Researcher: The target is a lipocalin-like domain-containing protein from Bacteria candidate phyla.

Target sequence: MSKTGDWQGTWTIDYLTWTGDRNQGVVILDDERCLSGSDALYRYSGRYTVRDRTLLCDGVEMTPANGCRVTPWGEEASACQVVLWGRRAGAAIEGMMINPGNPHLRFRMTRQTS

Starting antibody Fv, numbered sequentially along each chain: VH: QVQLTESGPGLVAPSQSLSITCTVSGFTRTDFDDHWVRQPPGKGLEWLVVIFVSGKKAYNSALKSRLSISKDNSKSQVFLKMNSLQTDDTAMYYCARGATMQYWGQGTTLTVSS VL: DIELTQSPATLSVTPGDSVSLSCRASQSIGILLHWYQQKSHESPRLLIKYAFLLYSGIPSRFSGSGSGTDFTLSINSVETEDFGMYFCQQSYSTPYTFGGGTKLEIK

The two are predicted to dock like this:
Amino acid sequence: MSKTGDWQGTWTIDYLTWTGDRNQGVVILDDERCLSGSDALYRYSGRYTVRDRTLLCDGVEMTPANGCRVTPWGEEASACQVVLWGRRAGAAIEGMMINPGNPHLRFRMTRQTS
Amino acid sequence: QVQLTESGPGLVAPSQSLSITCTVSGFTRTDFDDHWVRQPPGKGLEWLVVIFVSGKKAYNSALKSRLSISKDNSKSQVFLKMNSLQTDDTAMYYCARGATMQYWGQGTTLTVSS
Amino acid sequence: DIELTQSPATLSVTPGDSVSLSCRASQSIGILLHWYQQKSHESPRLLIKYAFLLYSGIPSRFSGSGSGTDFTLSINSVETEDFGMYFCQQSYSTPYTFGGGTKLEIK
Repeated sequence: MSKTGDWQGTWTIDYLTWTGDRNQGVVILDDERCLSGSDALYRYSGRYTVRDRTLLCDGVEMTPANGCRVTPWGEEASACQVVLWGRRAGAAIEGMMINPGNPHLRFRMTRQTS
Repeated sequence: QVQLTESGPGLVAPSQSLSITCTVSGFTRTDFDDHWVRQPPGKGLEWLVVIFVSGKKAYNSALKSRLSISKDNSKSQVFLKMNSLQTDDTAMYYCARGATMQYWGQGTTLTVSS
Repeated sequence: DIELTQSPATLSVTPGDSVSLSCRASQSIGILLHWYQQKSHESPRLLIKYAFLLYSGIPSRFSGSGSGTDFTLSINSVETEDFGMYFCQQSYSTPYTFGGGTKLEIK
């Protein structure tokens, strides 16, 4: 049983799309290793794994919402799968969003204080 | 139940072209990256080419001028073409599917002999 | 191109031994490193993806570790069916590349 308690909760996510748009949203890491969330343009769903200070989300589905018809890379699609991996330092995780065949995008997640 | 099967010419003379077909079955989805990988007798694996879900392609740097890949989802087939064959192109040729190449065919042997 | 260097080239062990296989990348590739097993006369099969994530159906005696440039595949208590070739592969950037392989053989 991996310990996920330090990771569980609500996080703000920030990233810059390949086309230069700054997106900010919310990601929830729950106690069943599921990731969910949304920003103004996309909804997220997937699973997460943690090891040491590394977060890995293999196969996060990003679904365009609110009239968006493109991926963060500007490609027309109804959905895409991305890999998120990042390293944690305190209340922040910094890393990359990966979609094969496209440049990596940087992301930052910040733990929301309650 | 998933299966990938390569079929190719077996024996080819130098300077000729190779065409190999990978036929896939048992998948309920078509949204996979598809790769070709070869292995000379008694040697390691050499990645050749991928066609991503998006349709983008990427090639082994040394072989790029001689390789092409295409795919026909309606026939569940992935195609490799390689021009200007030399004797050191003798190898087992595999198709592999998925972002982490989690599915492999049985391979087909190509012998390039004068 | 990102070069992957595997060591040792050959590792001779007795069943029941525990072993570690090394893969070193010529630049940082994060955790985008995957491990494959190839037994004699068989196709490669995925063992571990993203440096440490065990693929479905792979025995738990296999594990992976590392990030950046240095990666390790570990086999706890080698079984007779584990002998064969092991390859690492990076998917950090195209062109993708394999390491040269490590042969695990019976002593």

Modeller: All structures and binding effects here are computed with a model, not measured.

Researcher: The first trial is light F52Y. What is its consequence for binding?

Modeller: Predicted binding is greatly reduced. Light F52, in CDR-L2, packs against the target's R51 and L56. Tyrosine adds only a hydroxyl, yet the model cannot place this variant reliably, so there are no new contacts to explain the drop.

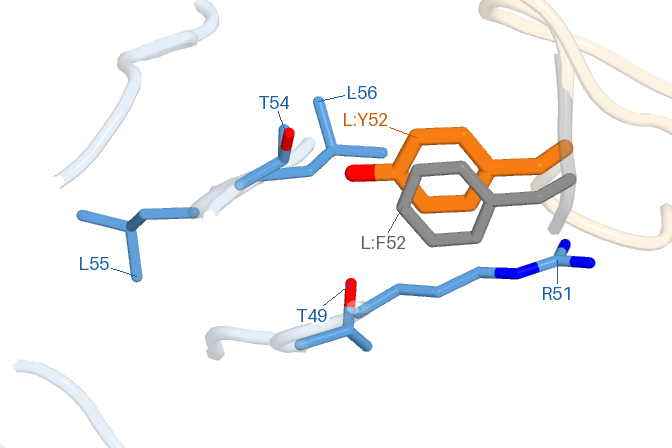
Light F52Y near target R51, T54 and L56, with the old side chain gray, the new one orange and target residues blue. These views use one predicted model apiece and draw its polar contacts as dashes; only those that persist from model to model count as bonds in the text.

Researcher: Does heavy F32L reduce affinity for the target?

Modeller: Yes, predicted affinity decreases. Heavy F32, in CDR-H1, makes no consistent contact with the target, but with leucine the binding pose becomes uncertain. The ring may support the antibody's own loops, though the contacts cannot show that.

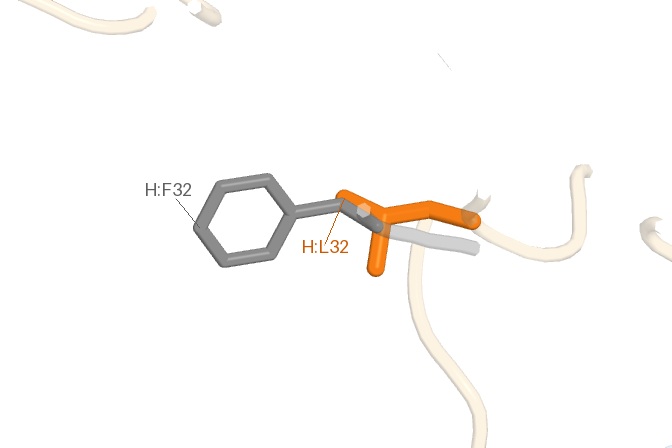
Heavy F32L, with no target residue close enough to be drawn.

Researcher: Does light L53I weaken or strengthen the grip?

Modeller: It weakens the predicted grip sharply. Light L53, in CDR-L2, rests against target L56, and the variant has no dependable pose. Isoleucine is the same size as leucine but branches closer to the backbone, so I infer that shape matters here as well as hydrophobicity.

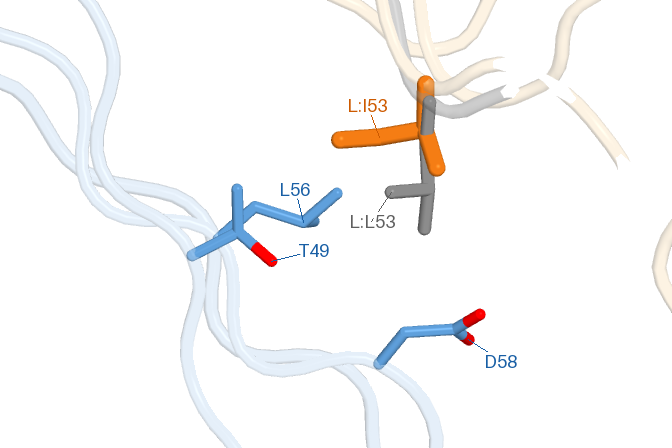
Light L53I beside target T49, L56 and D58.

Researcher: How does light L32V compare with the parent sequence?

Modeller: It falls far short in predicted affinity. Light L32, in CDR-L1, makes a hydrophobic contact with I98 on a target strand. Valine is one carbon shorter and may not reach it, although the modelled complex is too uncertain to confirm that.

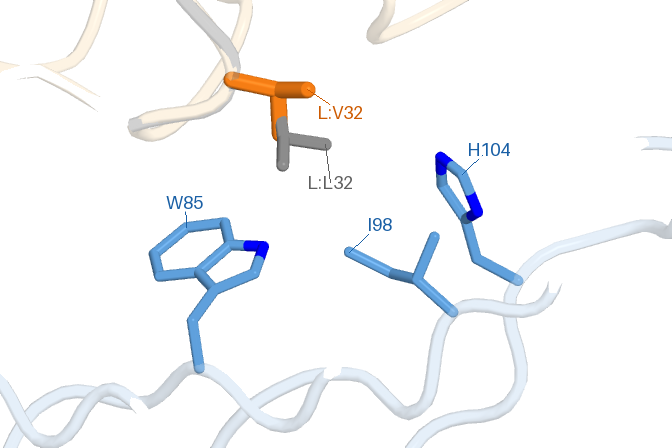
Light L32V laid onto the parent's pose, near target W85, I98 and H104.

Researcher: What would you expect from light Y50W?

Modeller: Expect much weaker binding. Light Y50, in CDR-L2, lies against the target's L56, D58 and V83. Tryptophan keeps an aromatic face, but it is bulkier and lacks the hydroxyl. No convincing pose emerges, perhaps because this site is closely fitted to tyrosine.

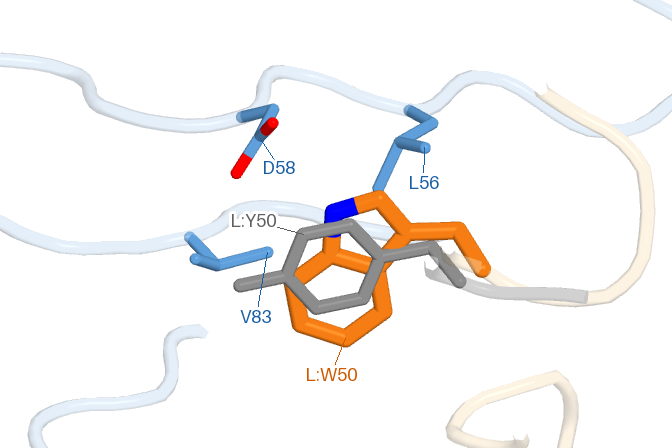
Light Y50W beside target L56, D58 and V83.

Researcher: Is light Y50R likely to make the antibody stickier?

Modeller: No, it is predicted to be far less sticky. Arginine could in principle pair with target D58, but the model finds no trustworthy arrangement. A flexible, charged side chain is probably a poor substitute for a ring against the nonpolar target residues L56 and V83.

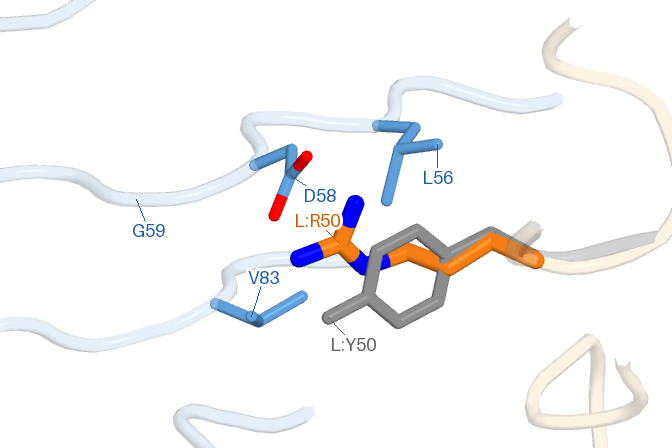
Light Y50R laid onto the parent's pose, near target L56, D58 and V83.

Researcher: What does light Y50K do to binding?

Modeller: Predicted binding drops steeply, again without a reliable pose. Target D58 already has a salt bridge with light K49 in the framework, so another positive charge may offer little in exchange for the ring. Together, the three replacements suggest a need for tyrosine's particular shape and chemistry.

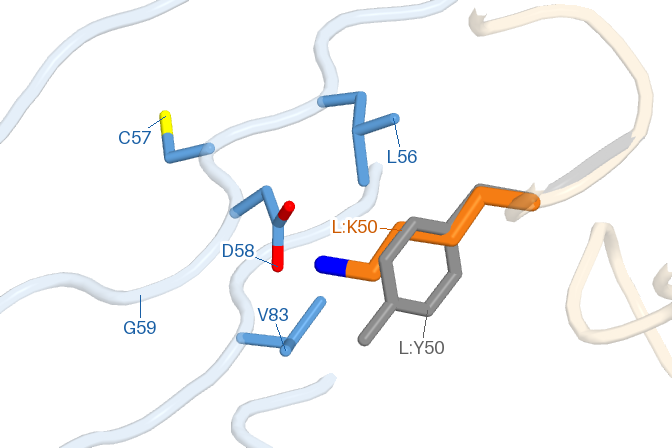
Light Y50K laid onto the parent's pose, near target L56, D58 and V83.

Researcher: Does light Y92S lower affinity?

Modeller: Yes, computed affinity falls a long way. Light Y92, in CDR-L3, packs against H104 in a target loop and also makes a backbone hydrogen bond with it. Serine could keep a backbone bond, yet the pose is unresolved, which suggests that the ring's packing matters. No change so far is carried forward.

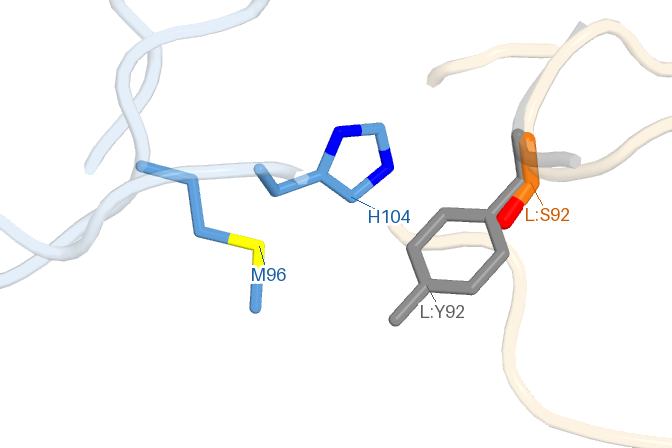
Light Y92S laid onto the parent's pose, near target M96 and H104.

Researcher: Does light G30F/F52Y weaken or strengthen the grip?

Modeller: It strengthens the predicted grip, and the pair becomes the parent sequence. Light G30, in CDR-L1, only grazes target W85, whereas phenylalanine packs against both W85 and M96. Light Y52 keeps the contacts with target R51 and L56, while light I31 loses its contact with L56. Since light F52Y alone fares badly, the added surface at light 30 is the likely source of the gain, though light G30F is not tried by itself.

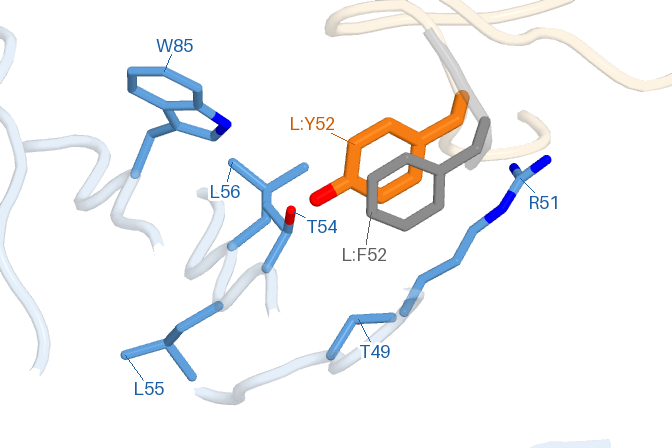
The light F52Y change of the pair, near target R51, T54, L56 and W85.

Researcher: How does light F30E compare with that parent sequence?

Modeller: It outperforms the parent in the prediction and is carried forward. Glutamate gives up the contact with target M96, but still packs against W85 and adds a hydrogen bond to it. Tryptophan has a ring NH that can donate to a carboxylate, so I infer that a well-placed polar bond is worth more here than extra hydrophobic surface.

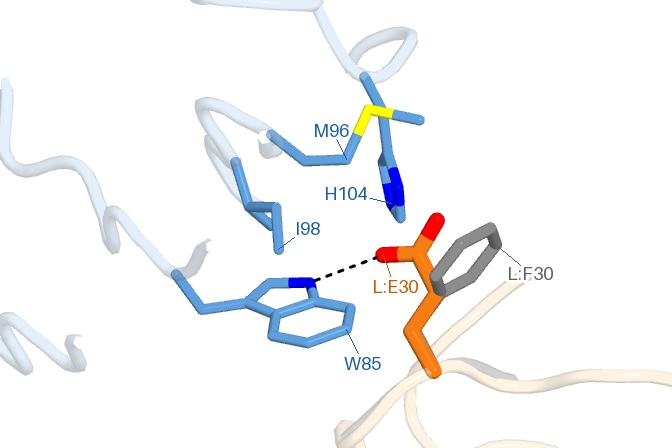
Light F30E near target W85, M96, I98 and H104.

Researcher: What would you expect from light Y52F?

Modeller: Expect stronger binding, so this becomes the parent sequence. In this background both rings pack against target R51, T54 and L56, which leaves the hydroxyl with no evident job. The new contact is elsewhere, as light E30 gains a hydrogen bond to target H104. A small shift in the fit may be responsible.

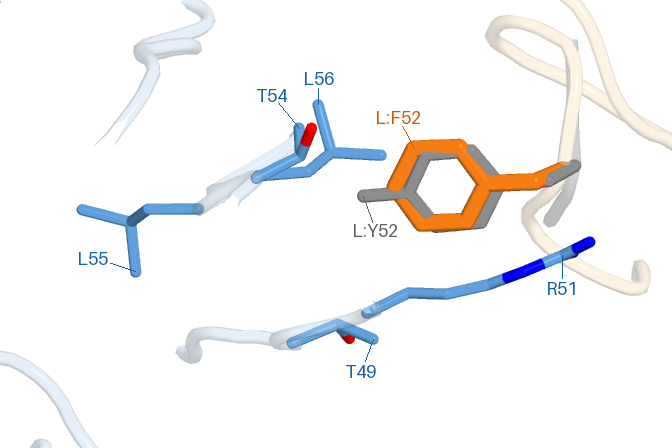
Light Y52F beside target R51, T54 and L56.

Researcher: Is heavy R29Q/light F52Y likely to make the antibody stickier?

Modeller: No, it is predicted to be less sticky, and neither change is kept. Heavy 29, in CDR-H1, has no stable contact with the target as arginine or glutamine, and light 52 touches the same three residues with either ring. The contacts therefore do not explain the loss. It agrees with the preference for phenylalanine in the previous trial, but the share due to heavy R29Q is unknown.

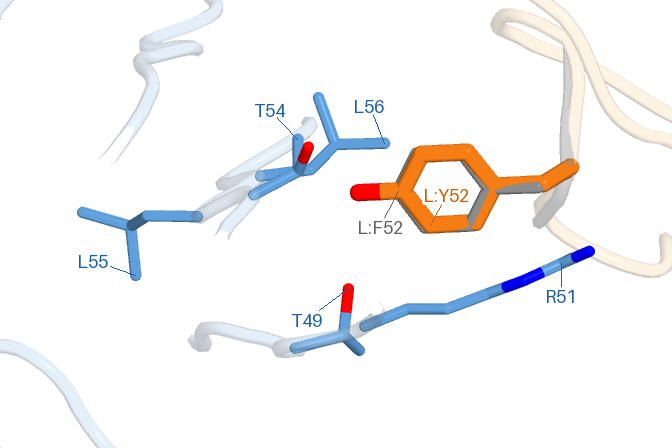
The light F52Y change of the pair, beside target R51, T54 and L56.

Researcher: What is the consequence of light F52V for binding?

Modeller: Predicted binding is reduced. Valine still packs against target R51 and picks up a backbone hydrogen bond with it, but loses T54 and L56. That bond apparently cannot make up for a ring broad enough to span all three strand residues.

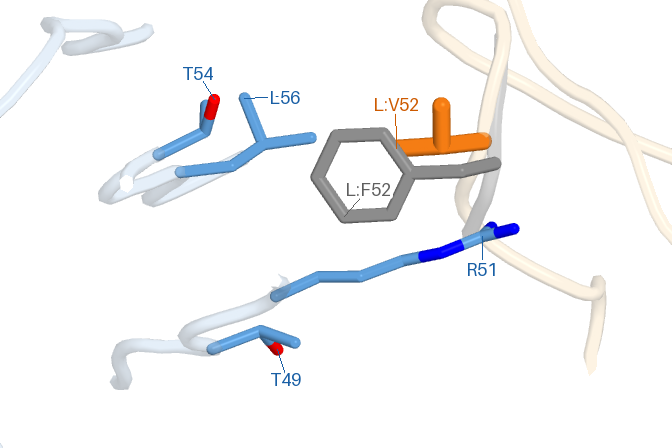
Light F52V near target R51, T54 and L56.

Researcher: Does light E30M reduce affinity?

Modeller: Yes, predicted affinity decreases greatly. Methionine packs against target W85 and M96, as phenylalanine does, but the hydrogen bonds to W85 and H104 are gone. Its length is similar to glutamate's, so the comparison points to the carboxylate as the valuable feature.

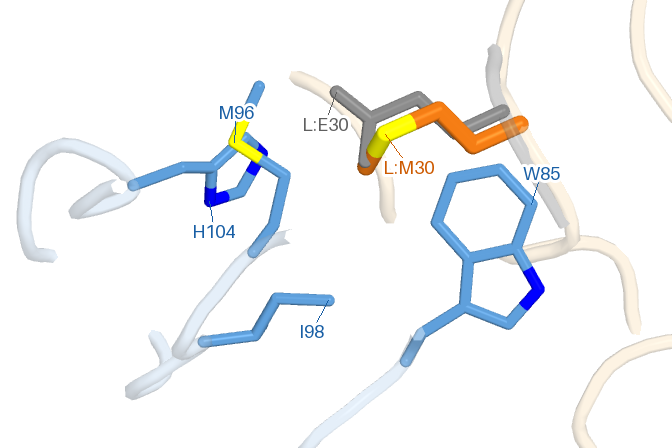
Light E30M near target W85, M96, I98 and H104.

Researcher: Does heavy S54R weaken or strengthen the grip?

Modeller: Neither, the predicted grip is essentially unchanged, and the parent sequence stays. Heavy S54, in CDR-H2, only brushes target E75. Arginine forms a salt bridge with E75 and packs against it and A77. Heavy K56 already pairs with E75, so a second bridge may add too little to repay the cost of desolvating and ordering a long side chain.

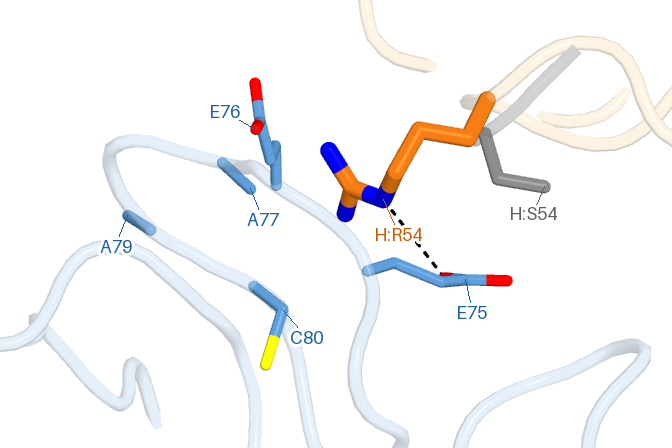
Heavy S54R near target E75, E76 and A77.

Researcher: Which design is best overall?

Modeller: It is the one from the light Y52F trial: VH: QVQLTESGPGLVAPSQSLSITCTVSGFTRTDFDDHWVRQPPGKGLEWLVVIFVSGKKAYNSALKSRLSISKDNSKSQVFLKMNSLQTDDTAMYYCARGATMQYWGQGTTLTVSS VL: DIELTQSPATLSVTPGDSVSLSCRASQSIEILLHWYQQKSHESPRLLIKYAFLLYSGIPSRFSGSGSGTDFTLSINSVETEDFGMYFCQQSYSTPYTFGGGTKLEIK

Its only net change is light G30E, because light 52 returns to phenylalanine. Its predicted binding is far better than the starting design's, and the modelled interface is confident. There are also differences away from the change: light S67 hydrogen bonds to target R87, for example, and light Y92 keeps its packing on H104 without the backbone bond.

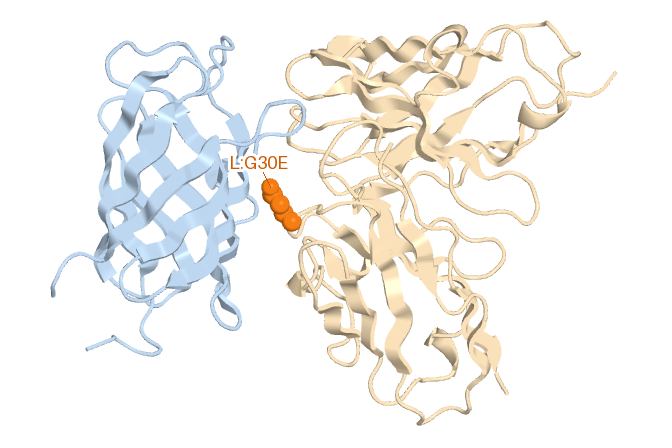
The final complex, with the target pale blue, the antibody pale orange and the side chain that differs from the start as orange spheres.

Researcher: What does this target want from a binder?

Modeller: The predictions favor closely fitted light-chain side chains across the target's strands. That means tyrosine at light 50 against L56, D58 and V83, phenylalanine at light 52 across R51, T54 and L56, and leucines at light 53 and light 32 against L56 and I98 respectively. They also favor tyrosine at light 92 against target H104, and glutamate at light 30 to hydrogen bond with W85 and H104.

Other modelled contacts persist, although no trial probes them. Light K49 pairs with target D58, light I31 rests on W85, heavy K56 engages E75 and N102, and heavy F52 covers P100 and G101.

The predictions argue against shortening or rebranching those leucines, putting tryptophan or a positive charge at light 50, shrinking light 52 or light 92, and trading the light 30 carboxylate for hydrophobic bulk. Tyrosine at light 52 fares worse than phenylalanine, and heavy F32 is best kept despite having no steady target contact. A second salt bridge to target E75 brings no predicted gain.